How do you grip a small protein surface where exposed tryptophans lie among charged side chains and the polar groups of β-strands? A binder has to cover the rings while still offering their neighbours suitable partners. That is the problem posed by the MIB/HERC2 domain of hecd-1, an E3 ubiquitin-protein ligase from Caenorhabditis elegans.

The target: RSRGSYKISESKSKVVRGKDWRWEDQDGGEGKFGRITSPPESGWVDVTWDNGNANSYRFGANGNFDIERVTST

The starting design, a helical minibinder of 72 residues: SEEEYEEIKKLAKEQAEELKKLGLTDKNLKNFAQHVKNILENYPPEEALKRVQETYADYVAKALARLAAAAQ

Here is the predicted structure of the unmutated complex.
Amino acid sequence: RSRGSYKISESKSKVVRGKDWRWEDQDGGEGKFGRITSPPESGWVDVTWDNGNANSYRFGANGNFDIERVTST
Amino acid sequence: SEEEYEEIKKLAKEQAEELKKLGLTDKNLKNFAQHVKNILENYPPEEALKRVQETYADYVAKALARLAAAAQ
Repeated sequence: RSRGSYKISESKSKVVRGKDWRWEDQDGGEGKFGRITSPPESGWVDVTWDNGNANSYRFGANGNFDIERVTST
Repeated sequence: SEEEYEEIKKLAKEQAEELKKLGLTDKNLKNFAQHVKNILENYPPEEALKRVQETYADYVAKALARLAAAAQ
């Protein structure tokens, strides 16, 4: 099946700001994309945004989501 | 209110030292500092302090969760 649609550049899960986003325009603005760049660790992941900014964000830690995964179309 | 921002920066440095003692990596501390910088750039001192304290609490919880995972 097509799990590796983005094989040429080893792609990470695509994300957008989530329901608990609190970092203003660090992502480049609402609806802008980033990529997860680390394995999840205790509900946190590293993300690099398309604008070049990078940080770590909550992805489930204590029920909070700084980011949310974009489902593929 | 430059003095207020400097007090918050001093607090954040102390918080980073505490996070390091809790076992967070240098990468984790860099990310914390970047989040604090984002807050200071976007909020007046009173609000910035509140957000810095909230961010610190989240990083402490992250550190404690890492310790709990390592103990299993």

All structures and outcomes here come from a structural model, so they are plausible predictions that no experiment has checked. Each trial mutates the parent, meaning the best design so far.

What happens with H35V/D58F? In the binder's second helix, His35 touches the target's Trp23 and hydrogen-bonds to Asn55 and the Ser56 backbone. In its third, Asp58 rests against the target's Trp44 and forms salt bridges with Arg22 and Arg58.

Prediction: The design ranks far worse, with no reliable binding pose. Both replacements remove polar bonding groups, and either could be responsible.

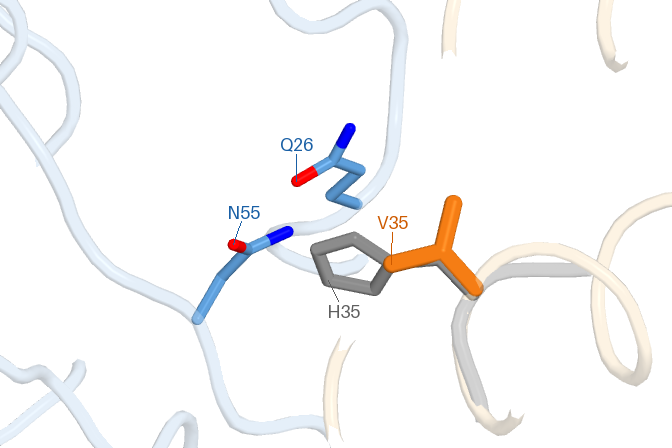
H35V near Gln26 and Asn55, with the old binder overlaid on the new pose: old side chain gray, new one orange, target residues blue. Only one of the repeated predictions is pictured each time, with dashes for its possible hydrogen bonds; only those that persist from model to model count as bonds in the text.

What about N31T/H35R, which changes His35 along with Asn31, a residue one turn away that lies against the target's Asn55 and Ser56?

Prediction: Predicted affinity falls steeply, and the binder's placement becomes uncertain. Arginine may be too long here, though threonine could share the blame.

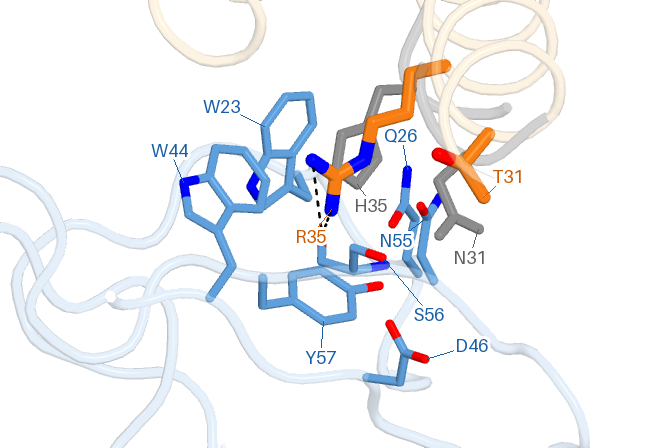
N31T/H35R among target residues including Trp23, Asn55 and Ser56.

How does D58L/R66K fare? Asp58 pairs with the two target arginines, and the binder's Arg66 with the target's Glu41.

Prediction: It ranks worse. Lys66 keeps its salt bridge, while Leu58 touches the target's Arg22, Trp23, Trp44 and Arg58 but offers no charge. The lost ion pairs are the likelier cause.

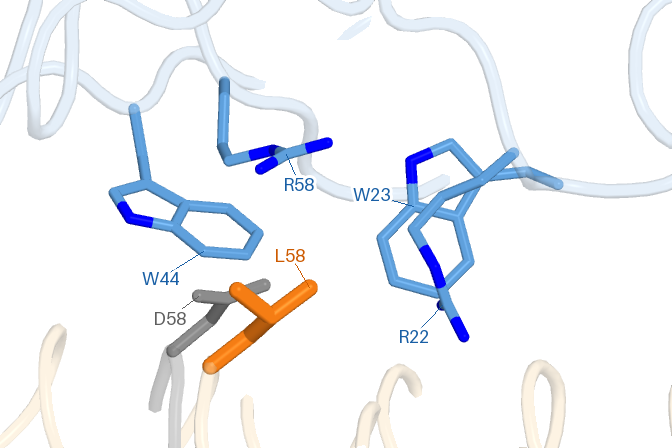
D58L with the target's Arg22, Trp23, Trp44 and Arg58.

What does N38Y do in the second helix, where Asn38 leans on the target's Trp23 and hydrogen-bonds to its backbone?

Prediction: The predicted effect is negative. Tyr38 bonds to the target backbone at Trp23, Asp25 and Gln26, but the binder's Asn42 and Thr55 lose touch with the target's Glu24 and Trp23, respectively. Fitting the ring may cost more than its bonds repay.

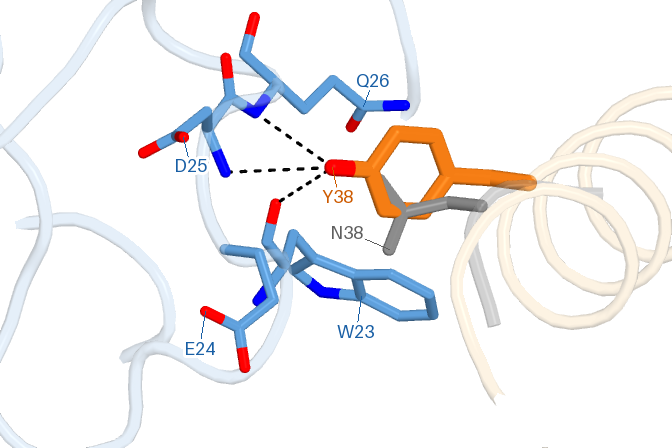
N38Y beside the target's Trp23, Glu24, Asp25 and Gln26.

What if N31K puts lysine where asparagine meets the target's Asn55 and Ser56?

Prediction: Modelled affinity falls sharply, and no convincing complex forms. A long, charged side chain may sit poorly against these neutral strand residues.

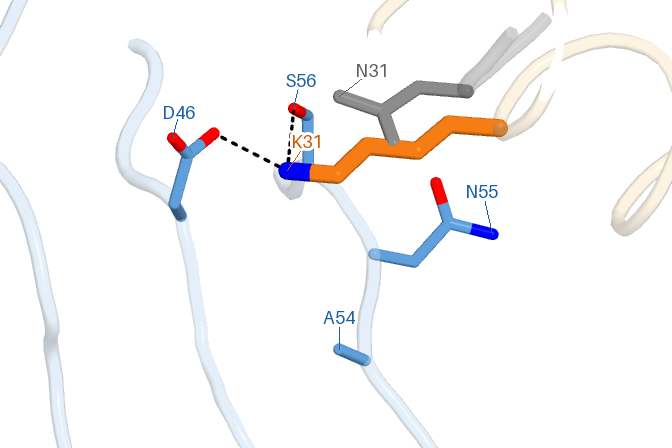
N31K near the target's Asp46, Ala54, Asn55 and Ser56.

And D58K, which reverses the charge facing the target's Arg22 and Arg58?

Prediction: This ranks far worse, leaving the pose unresolved. Attraction to the arginines presumably turns into repulsion.

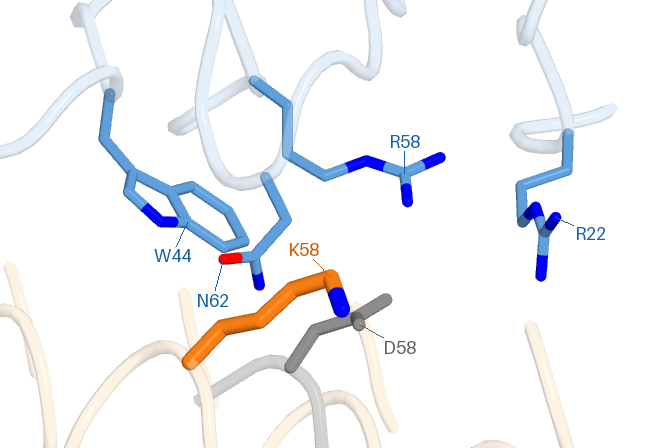
D58K with the target's Arg22, Trp44, Arg58 and Asn62.

Where does N42R/R51Q/K62T lead? Asn42 contacts the target's Glu24, Arg51 only grazes its Arg22, and Lys62, in the third helix, lies on its Trp44.

Prediction: The predicted effect is strongly negative. Arg42 gains a salt bridge to the target's Asp25, Gln51 still grazes Arg22, and Thr62 hydrogen-bonds to Trp44. The binder's Asn38 loses its hold on Trp23, but the contacts do not clearly explain so large a drop.

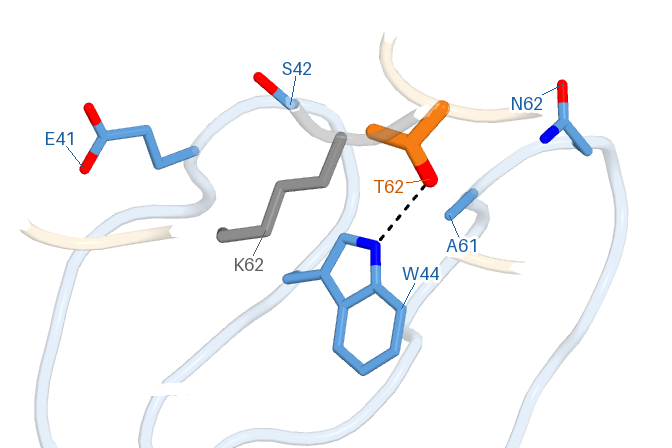
K62T among target residues including Ser42 and Trp44.

How about D58W, trading the aspartate between the target's arginines and Trp44 for a large aromatic ring?

Prediction: Expected affinity falls a long way. Trp58 touches the target's Trp44, Arg58, Asn62 and Asn64, but the salt bridges vanish and the binder's Asn38 and Ile39 leave the target's Trp23. Extra surface apparently cannot replace the charge.

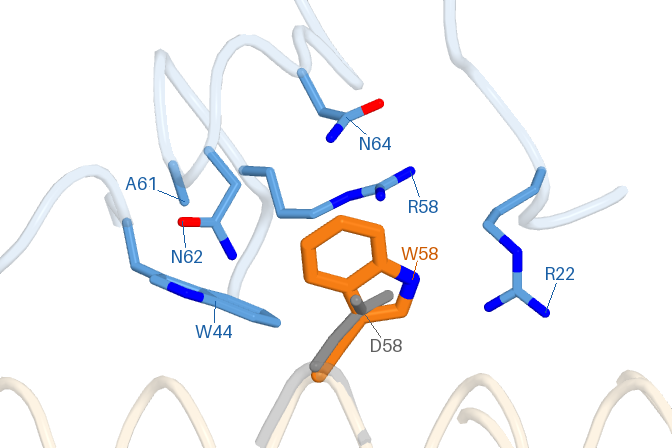
D58W and nearby target residues, including Trp44, Arg58, Asn62 and Asn64.

What comes of T25S/Y59F/K62V? Thr25 sits in a loop with no lasting target contact. Tyr59 and Lys62 both cover the target's Trp44, and Tyr59 also hydrogen-bonds to Ser56.

Prediction: The variant ranks far worse and cannot be placed with confidence. Losing the tyrosine hydroxyl or the lysine's reach could matter, but their effects cannot be separated.

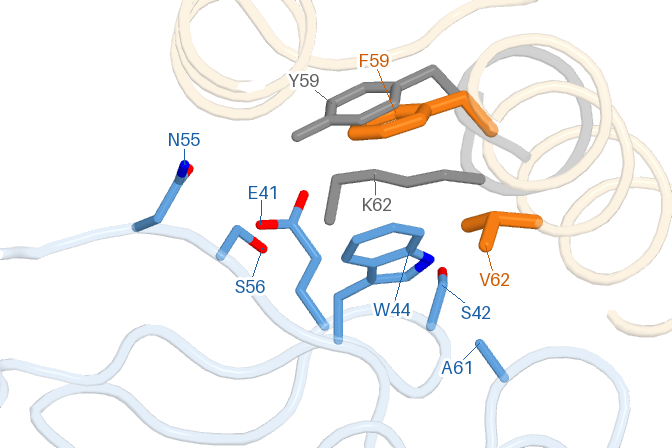
Y59F/K62V near target residues including Trp44 and Ser56.

What does H35Y bring, swapping one ring for another against the target's Trp23, Asn55 and Ser56?

Prediction: Computed affinity falls heavily, with no dependable pose. Tyrosine is probably too bulky to reproduce histidine's hydrogen bonds.

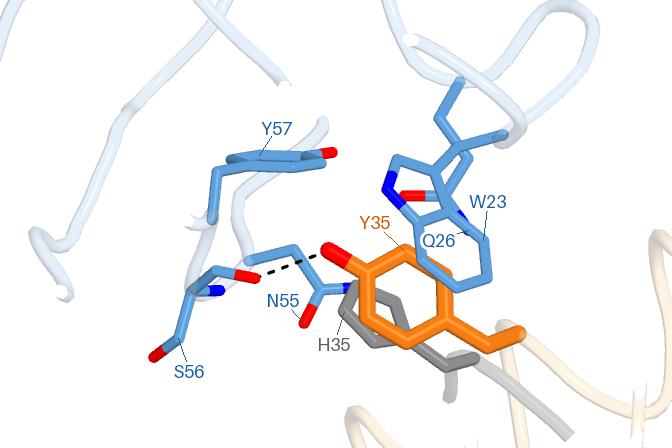
H35Y with the target's Trp23, Gln26, Asn55, Ser56 and Tyr57.

How does N38M do, replacing the amide that bonds to the target's Trp23 backbone with a flexible, nonpolar chain?

Prediction: It ranks worse, so the starting design remains the parent. Met38 settles against the target's Gln26 alone, seemingly a poor exchange for the hold on Trp23.

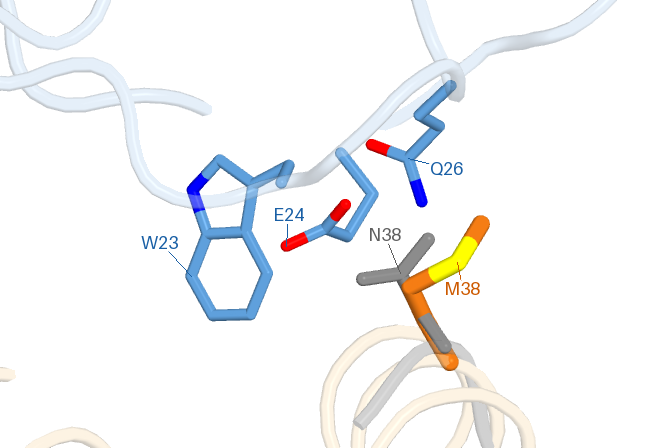
N38M beside the target's Trp23, Glu24 and Gln26.

What follows from H35N/K62R, which alters the histidine facing the target's Trp23, Asn55 and Ser56, and the lysine on its Trp44?

Prediction: The predicted effect is slightly positive, and this becomes the parent. Asn35 stays on Trp23 and hydrogen-bonds to the target's Gln26 and Asn55, while Arg62 stays on Trp44 and bonds to Ser56. Either may help. The binder's Asn38 and Ile39 lose contact with Trp23, which perhaps limits the gain.

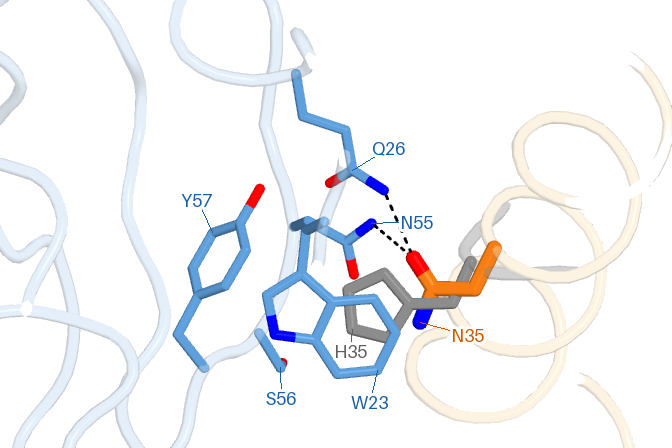
H35N with the target's Trp23, Gln26, Asn55, Ser56 and Tyr57.

What does N38M do in this parent, where Asn38 merely brushes the target's Glu24 and Gln26?

Prediction: Predicted affinity rises, and the mutation is kept. Met38 lies against the target's Trp23, Glu24 and Gln26, and the binder's Ile39 returns to Trp23. Gln34 and Tyr43 of the binder also regain hydrogen bonds to the target. The likely difference from the earlier attempt is that Asn38 has already lost its backbone bond, so methionine adds packing at little cost.

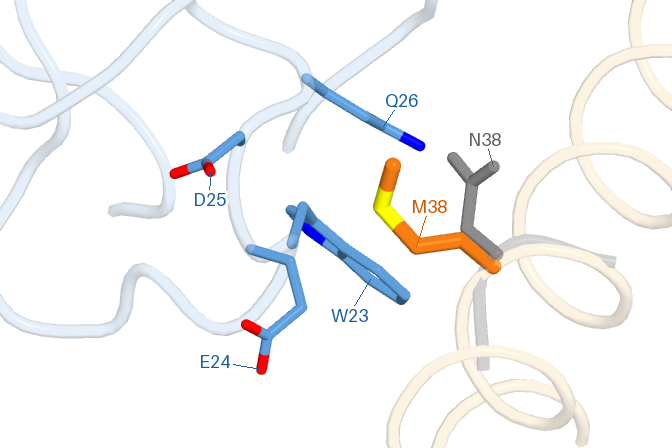
N38M beside the target's Trp23, Glu24, Asp25 and Gln26.

What about E3K/N31H/E41N? The binder's Glu3 and Glu41, in the first and second helices, make no stable target contact, while Asn31 touches the target's Asn55 and hydrogen-bonds to Ser56.

Prediction: The design ranks better, and all three mutations stay. His31 lies against Asn55 and Ser56, bonding to both the serine's backbone and its side chain. Lys3 and Asn41 still lack steady target partners, so His31 is the likeliest contributor, although it is not tested alone.

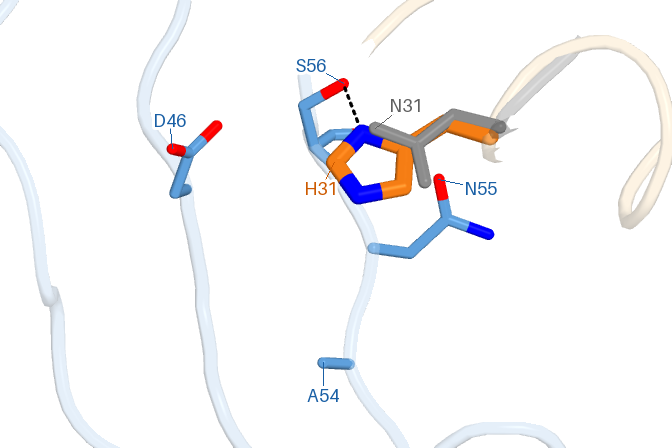
N31H near the target's Asp46, Ala54, Asn55 and Ser56.

The best design overall carries E3K/N31H/H35N/N38M/E41N/K62R. It ranks far better than the start, and its interface is modelled with confidence.

Its sequence: SEKEYEEIKKLAKEQAEELKKLGLTDKNLKHFAQNVKMILNNYPPEEALKRVQETYADYVARALARLAAAAQ

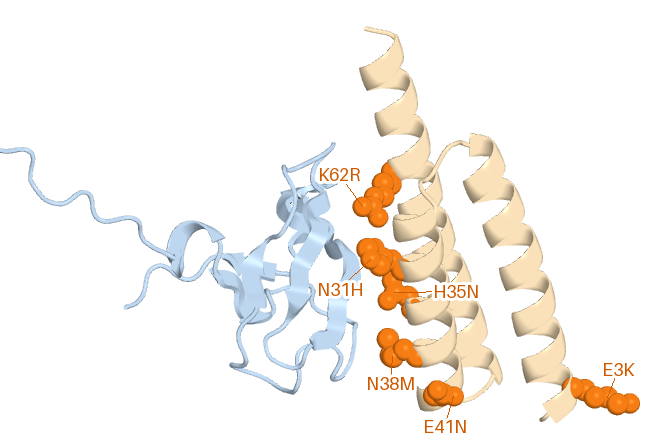
The final complex, with the target pale blue, the binder pale orange and side chains that differ from the start as orange spheres.

So what does this target want? Along the binder's second helix, the predictions favor compact hydrogen-bonding side chains facing the target's Asn55 and Ser56: histidine at 31 and asparagine at 35. The binder's Thr55 and Met38 help cover the target's Trp23, though methionine pays off only after H35N/K62R. On the third helix, Tyr59 and Arg62 offer a ring and a long side chain to the target's Trp44.

The predictions also favor matched charges: Asp58 against the target's Arg22 and Arg58, Lys27 against its Asp46, and Arg66 against its Glu41. They argue against lysine at 31, tyrosine at 35 or 38, and any exchange of the negative charge at 58 for a nonpolar or positive side chain, however much new contact it appears to make.